The target is a DUF982 domain-containing protein from Phyllobacteriaceae, possibly just one domain of it. The site combines an acidic helical surface with a neighbouring strand, and the binder is a nanobody.

Target sequence: MNDRMFDSAVFVKSGDNLVQEITCLEDALEFLYEWPKDRRGPIHQTALRACQRAFDSDYPLSAARDAFSGFAKAARILEEEVSTTMPWMMGRGGEGGGVTA

Starting nanobody: QVQLVESGGGVVQPGRSLRLSCAASGFTLSKFRSGWYRQAPGKQRELVASISRIADLINYADSVKGRFTISRDNSKNTMYLQMNSLKPEDTAVYYCATRERGFYGQPRAEHWGQGTQVTVSS

The predicted pose of the binder on its target:
Amino acid sequence: MNDRMFDSAVFVKSGDNLVQEITCLEDALEFLYEWPKDRRGPIHQTALRACQRAFDSDYPLSAARDAFSGFAKAARILEEEVSTTMPWMMGRGGEGGGVTA
Amino acid sequence: QVQLVESGGGVVQPGRSLRLSCAASGFTLSKFRSGWYRQAPGKQRELVASISRIADLINYADSVKGRFTISRDNSKNTMYLQMNSLKPEDTAVYYCATRERGFYGQPRAEHWGQGTQVTVSS
Repeated sequence: MNDRMFDSAVFVKSGDNLVQEITCLEDALEFLYEWPKDRRGPIHQTALRACQRAFDSDYPLSAARDAFSGFAKAARILEEEVSTTMPWMMGRGGEGGGVTA
Repeated sequence: QVQLVESGGGVVQPGRSLRLSCAASGFTLSKFRSGWYRQAPGKQRELVASISRIADLINYADSVKGRFTISRDNSKNTMYLQMNSLKPEDTAVYYCATRERGFYGQPRAEHWGQGTQVTVSS
């Protein structure tokens, strides 16, 4: 019924030392709408437009996923490898140097 | 503790309307993605409509677009499904449900109501 699932999840770092799993278009849109307004720039706007177009119409899910991943990378929250032990799983007191918001 | 209770189901003629309610207790409904699902006898349960934590993100099954409207009243901690122009194909048990955000290495928790029967027949 709701076939808005991405081919693979996008993983994003959380401020509480968790990795959020973005598996579908609704997850991505909710994340983009919750992103701090004072940190919304052109890359956020591009991702939001792409995800909204895919939500509203036939715009390709893969393009929306790529746009969201680009936003997450630019915001320095993209987690590119979740299958290995991650030093940035920071419940142990580390800081993710250079990470914004 | 956490509870979802559906109401408003019944038997109606084709073309008529019903409004379903889903009252939440023990938690704040607007903190979760929520939706209405239905299951007809012998069929798999299907999504009818969903509403995100951000109420601007609303999705409908193609079969109900233009006829059904999901909404949420946060002051009453209640979700609604307005069902207009009902058809015999809409006959099912209707469930409300909520779903948490997903985190790597954790299952997503779901909460389900008990269901309310909607029957559309002459």

Nothing here has been made or tested; structures and binding outcomes are all predictions. Numbering is sequential along each chain, not an antibody scheme.

Initially, binder R33 (CDR1) and R53 (CDR2) form salt bridges to the acidic helix, while CDR3 pairs backbone to backbone with target V19 and E21. Each round edits the best design so far, which I call the reference.

Round 1 is S52D/R101Q/G102R/Y104Q. Binder S52 rests against target E30, R101 grazes Q20 and E34, G102 hydrogen-bonds to E21, and Y104 contacts F11, V19 and V82. I'd call this set a predicted loser for binding. No reliable pose emerges, so blame is hard to assign, though an aspartate beside target E30 may be repelled.

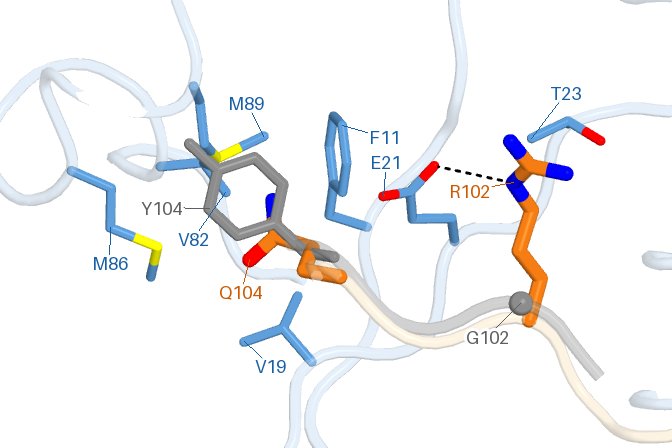
Y104Q and G102R near target F11, V19, E21 and V82, with old side chains gray, new ones orange and target residues blue. These views use one predicted model apiece and draw its polar contacts as dashes; the text goes by what most predictions agree on, which may be fewer bonds.

Round 2 is Y104V/Q106L in CDR3. Binder Y104 covers target F11, V19 and V82, while Q106 brushes L18. The predicted verdict is stabilizing for binding, so this becomes the reference. V104 keeps F11 and the backbone bond to V19, trading V82 for E21; L106 still only brushes L18. A compact, strand-favoring valine may fit better, although the edits aren't separated. Binder R108 loses its salt bridge to target D27.

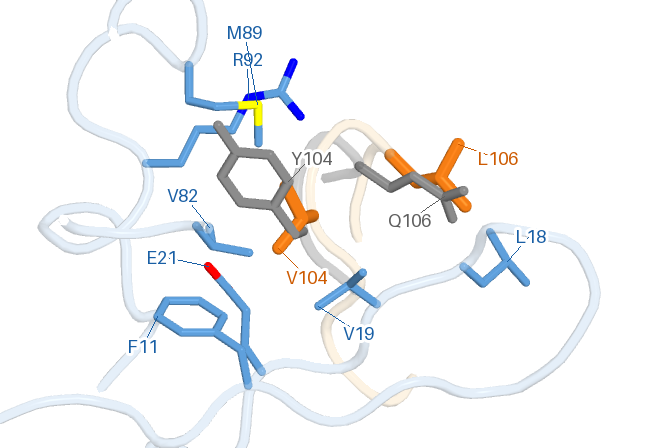
Y104V/Q106L near target F11, L18, V19 and E21, with the old binder overlaid on the new pose.

Round 3 tries D56I in CDR2, where the aspartate has no lasting target contact. Honestly, the modelled mutant looks like a wash, and the reference stays. I56 reaches target Y33, but that extra hydrophobic contact apparently adds little.

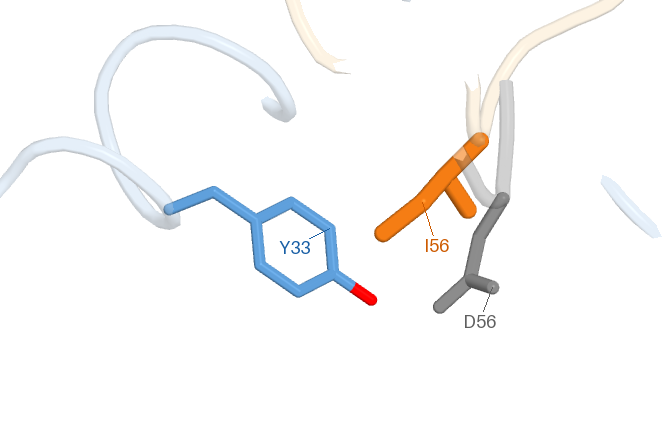
D56I beside target Y33.

Round 4 is R33N/R99N/F103A/V104M. Binder R33 bridges to target D27 and E30, R99 has no steady partner, F103 lies on L18 and Q20, and V104 on F11, V19 and E21. The prediction suggests much poorer binding. The variant cannot be placed with confidence. Removing both a charge pairing and an aromatic surface plausibly weakens both halves of the interface.

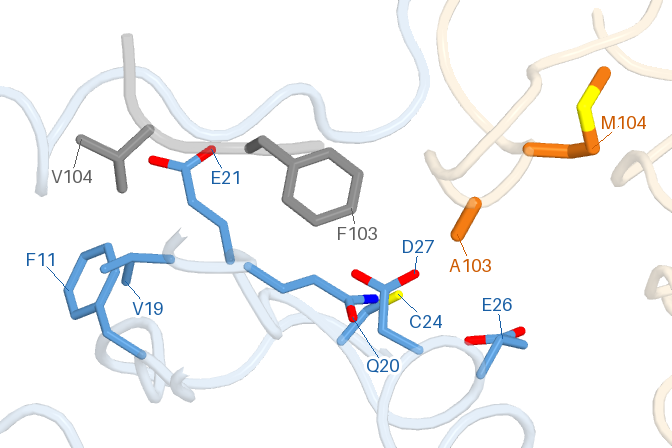
V104M and F103A overlaid on the earlier pose, near target F11, V19, Q20 and E21.

Round 5, R33L/L57F/R99Y/F103L, revisits three of those positions and adds CDR2's L57, which nestles against target L29, E30 and F55. In the model, this binder falls far short of the reference. Again there is no dependable pose. Leucine cannot replace R33's salt bridges, and F57 might crowd the helix, but neither effect is isolated.

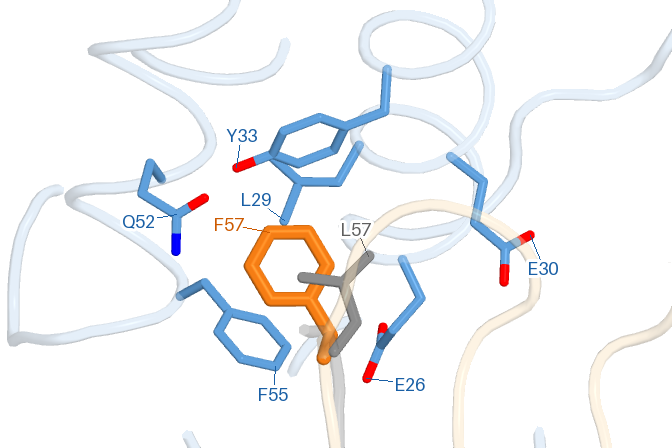
L57F overlaid on the earlier pose, among target L29, E30, Y33 and F55.

Round 6 is N59V/R101P. Binder N59 skims target E26, and R101 leans on Q20. I'd call the pair a loser for predicted binding. V59 packs against E26 and F55, and P101 still meets Q20, so the contacts don't explain it. Proline may constrain CDR3 unfavorably.

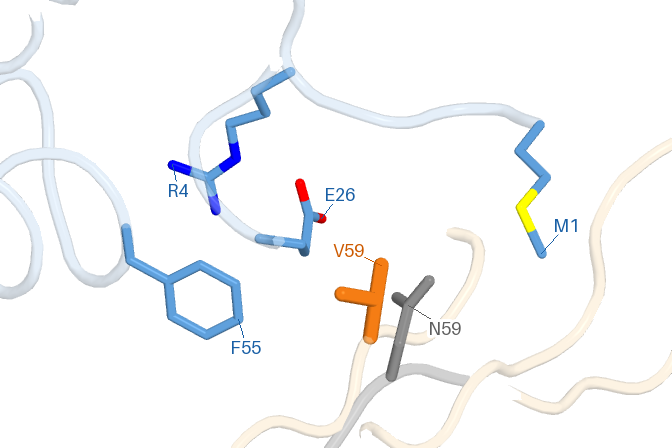
N59V near target E26 and F55.

Round 7 is L57N/F103P, replacing the binder's hydrophobic contacts with target L29 and F55 on one side and L18 on the other. The computed verdict is strongly destabilizing, with no trustworthy pose. A polar asparagine probably suits its patch poorly, and proline could distort the CDR3 stretch that pairs with the target strand.

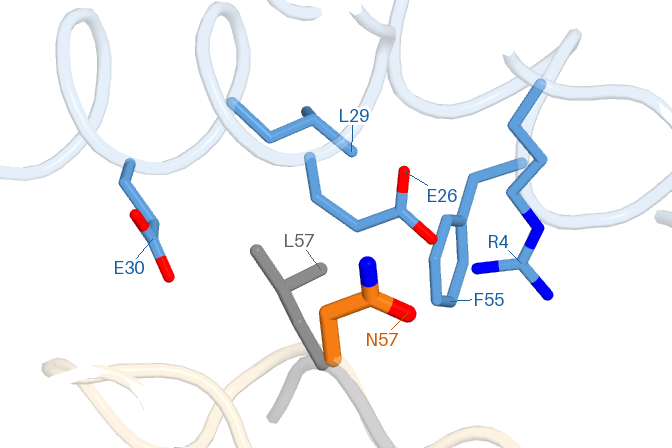
L57N overlaid on the earlier pose, near target L29, E30 and F55.

Round 8 tries I54Q in CDR2, where isoleucine sits against target Y33. Honestly, the prediction looks like a wash, so the edit isn't kept. Q54 just reaches target E34 and the pose shifts: binder L47 gains E26 and F55, R33 packs against E30, and L57 loses F55. These changes may cancel out.

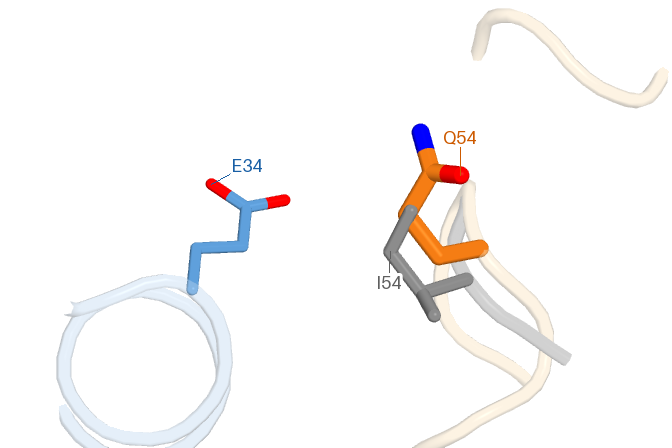
I54Q near target E34, with the old binder overlaid on the new pose.

Round 9 is I54Q/G102R, adding an edit at a glycine that holds target E21 through its backbone alone. Modelling suggests essentially unchanged binding, and the reference stands. R102 keeps that bond and adds packing and a salt bridge to E21, while the pose shifts and binder D56 meets target Y33. An extra salt bridge evidently doesn't guarantee a gain.

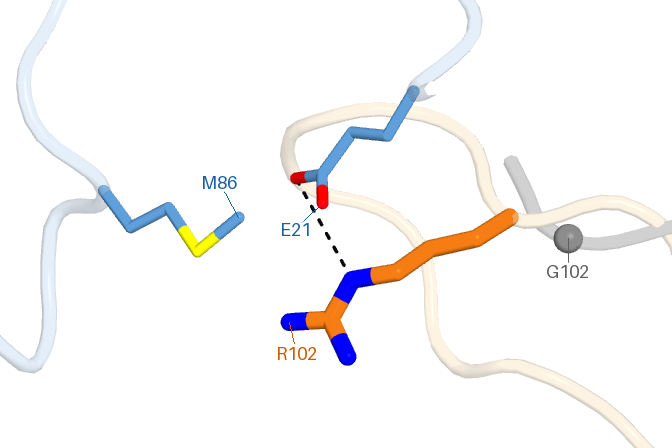
G102R near target E21 and M86.

Round 10 is I54Q/E100S/G102R/A109E, the same pair plus two CDR3 positions with no steady target contact. This binder is predicted to outperform the reference, and all four edits carry forward. Q54, R102 and D56 behave as in round 9, while S100 and E109 stay off the target. That comparison points to the added pair, at least in this background. Relocating a negative charge might help the loop's conformation, but the contacts give no answer.

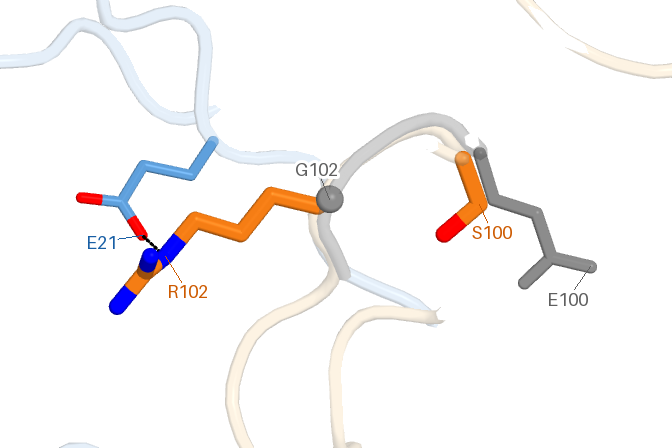
G102R and E100S with target E21.

Round 11 is R99E, reversing a CDR3 charge that has no regular target partner. I'd call it a predicted winner, and it becomes the reference. E99 makes no steady contact either, and binder R102 even loses its salt bridge to target E21. The benefit is presumably indirect, perhaps through loop shape.

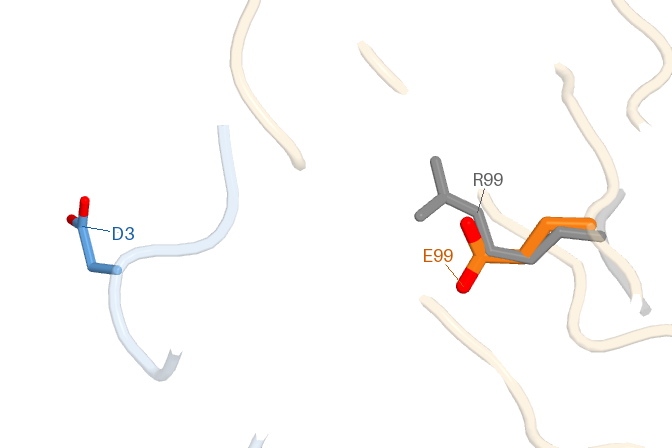
R99E with target D3.

Round 12 is R53Y/R102Q. Binder R53 bridges to target E30 and E34, while R102 packs and pairs with E21. The predicted verdict is heavily destabilizing. Q102 preserves the E21 contacts, whereas Y53 merely rests on E30. I suspect the lost charge at 53, which new links from binder S52 to E30 and R101 to E34 apparently cannot offset.

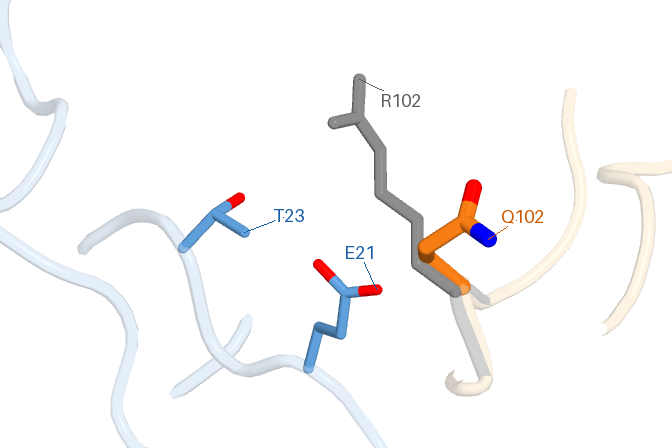
R102Q near target E21 and T23.

Round 13 is F32Y/A55G/D56V/F103I. Binder F32 and A55 lack steady contacts, D56 touches target Y33, and F103 covers L18 and Q20. Honestly, the modelled mutant looks like a step backward. The edited positions keep their partners, but binder L57 loses target E26 and V104 loses E21. Isoleucine may replace the ring imperfectly, or glycine may loosen CDR2.

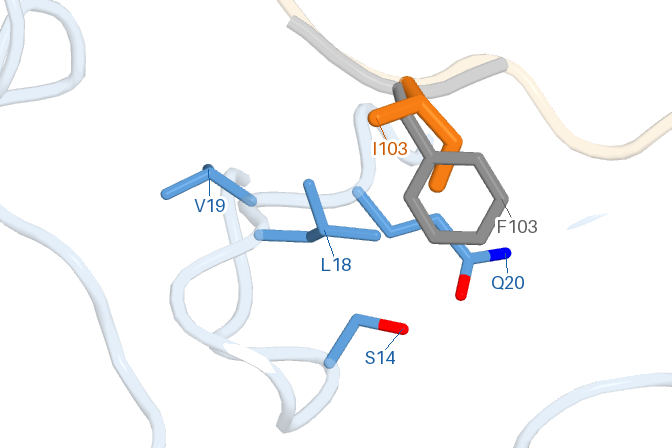
F103I near target S14, L18, V19 and Q20.

Round 14 is R33Q/Q54D. Binder R33 lies against target E26 and bridges to D27 and E30, while Q54 rests on E34. The calculation suggests far poorer binding. Q33 hardly reaches D27 and E30, and D54 puts a negative charge near E34. Lost attraction and added repulsion probably both contribute.

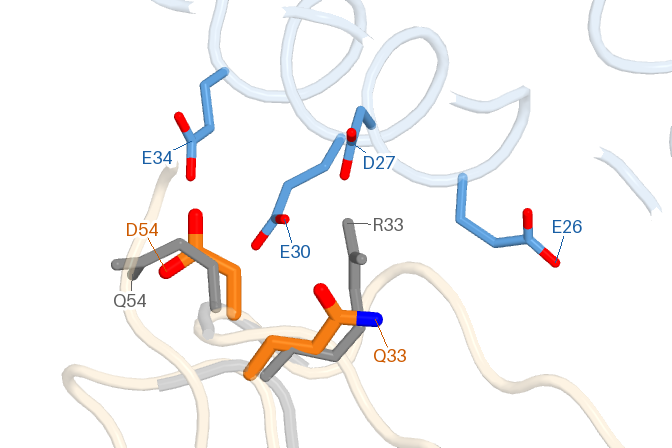
R33Q/Q54D facing target E26, D27, E30 and E34.

Round 15 is R53G alone, at the arginine spanning target E30 and E34. The binder is predicted to underperform the reference by a wide margin. G53 makes only glancing contact with E30, and binder R101 picks up E34 without rescuing things. This isolates position 53 and supports a major role for its salt bridges.

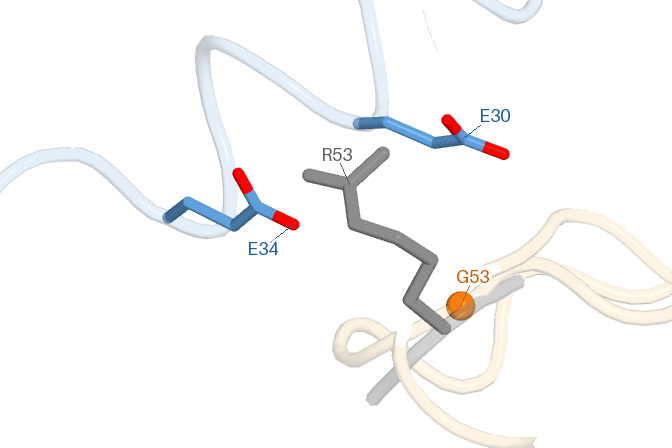
R53G beside target E30 and E34.

Round 16 tries R102H, where arginine packs against target E21 and bonds to its backbone. I'd call it neutral for predicted binding, so R102 stays. Histidine keeps both interactions and adds a hydrogen bond to E21, while binder R53 loses its E30 salt bridge and V104 its E21 contact. Backbone pairing seems to matter more here than side-chain identity.

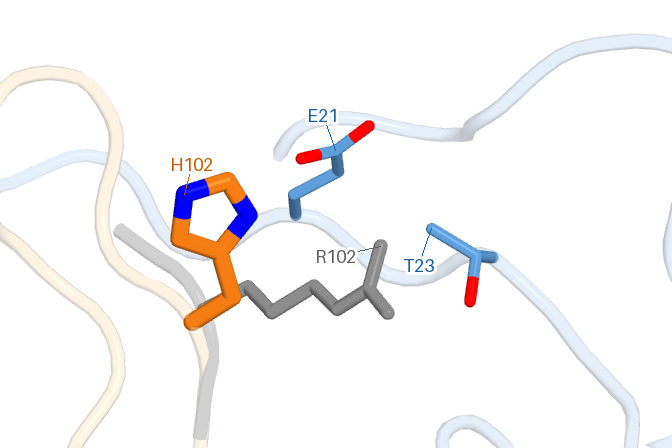
R102H near target E21 and T23.

Round 17 is L106F, at a CDR3 leucine that only grazes target L18. The computed verdict is neutral, and the reference is unchanged. F106 packs more fully against L18, and binder L47 gains target N2, but these seemingly peripheral contacts buy little.

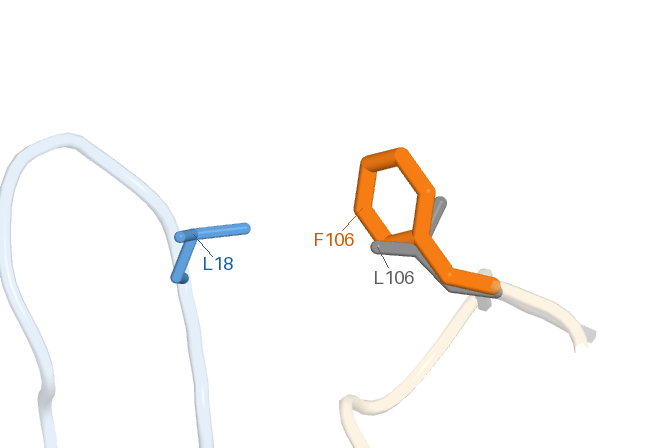
L106F beside target L18.

Round 18 is R53N, again replacing the binder's salt bridges to target E30 and E34. Honestly, the prediction looks like a step backward. N53 hydrogen-bonds to E34, binder R101 bridges to it too, and R33 loses target E26. Retaining a polar bond may explain why the loss is milder than with glycine, though a short, neutral amide seems no substitute for arginine.

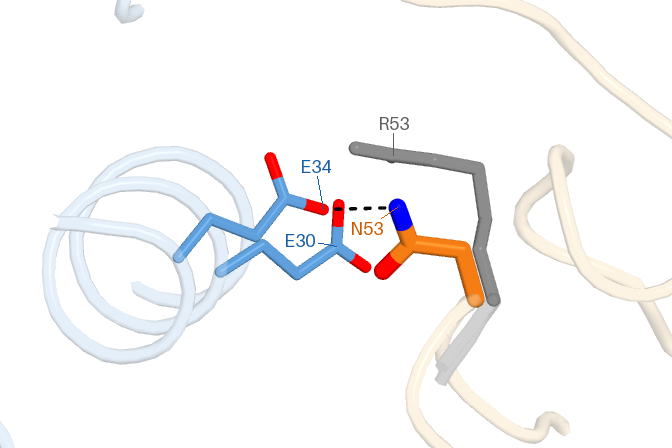
R53N beside target E30 and E34.

The best design overall comes from round 11 and carries I54Q/R99E/E100S/G102R/Y104V/Q106L/A109E. It is predicted to bind far better than the start, with a confidently modelled interface.

Final sequence: QVQLVESGGGVVQPGRSLRLSCAASGFTLSKFRSGWYRQAPGKQRELVASISRQADLINYADSVKGRFTISRDNSKNTMYLQMNSLKPEDTAVYYCATESRRFVGLPREEHWGQGTQVTVSS

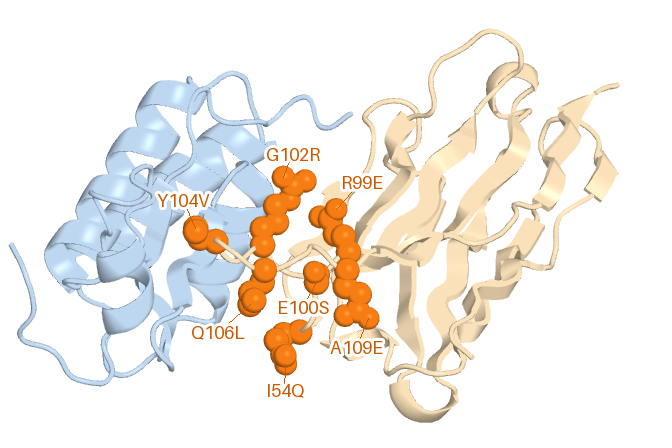
The whole final complex, with the target pale blue, the binder pale orange and side chains that differ from the start as orange spheres.

Against this target, the predictions favor long, positive side chains at binder positions 33 and 53, facing target D27, E30 and E34. The case for R53 is direct, while that for R33 rests on combined edits. They also favor hydrophobic packing, again judging from combinations: L57 against target L29, Y33 and F55, aromatic F103 over L18 and Q20, and compact V104 by F11 and V19. Binder positions 102 and 104 should keep their backbone pairing with target E21 and V19.

Positions 54, 56, 102 and 106 tolerate some variety, and extra contacts there don't by themselves improve predicted binding. Positive charge isn't favored everywhere, since glutamate beats arginine at noncontacting position 99. The predictions argue against removing either helix-facing arginine and, more tentatively, against acids at 52 or 54, prolines at 101 or 103, and shrinking F103.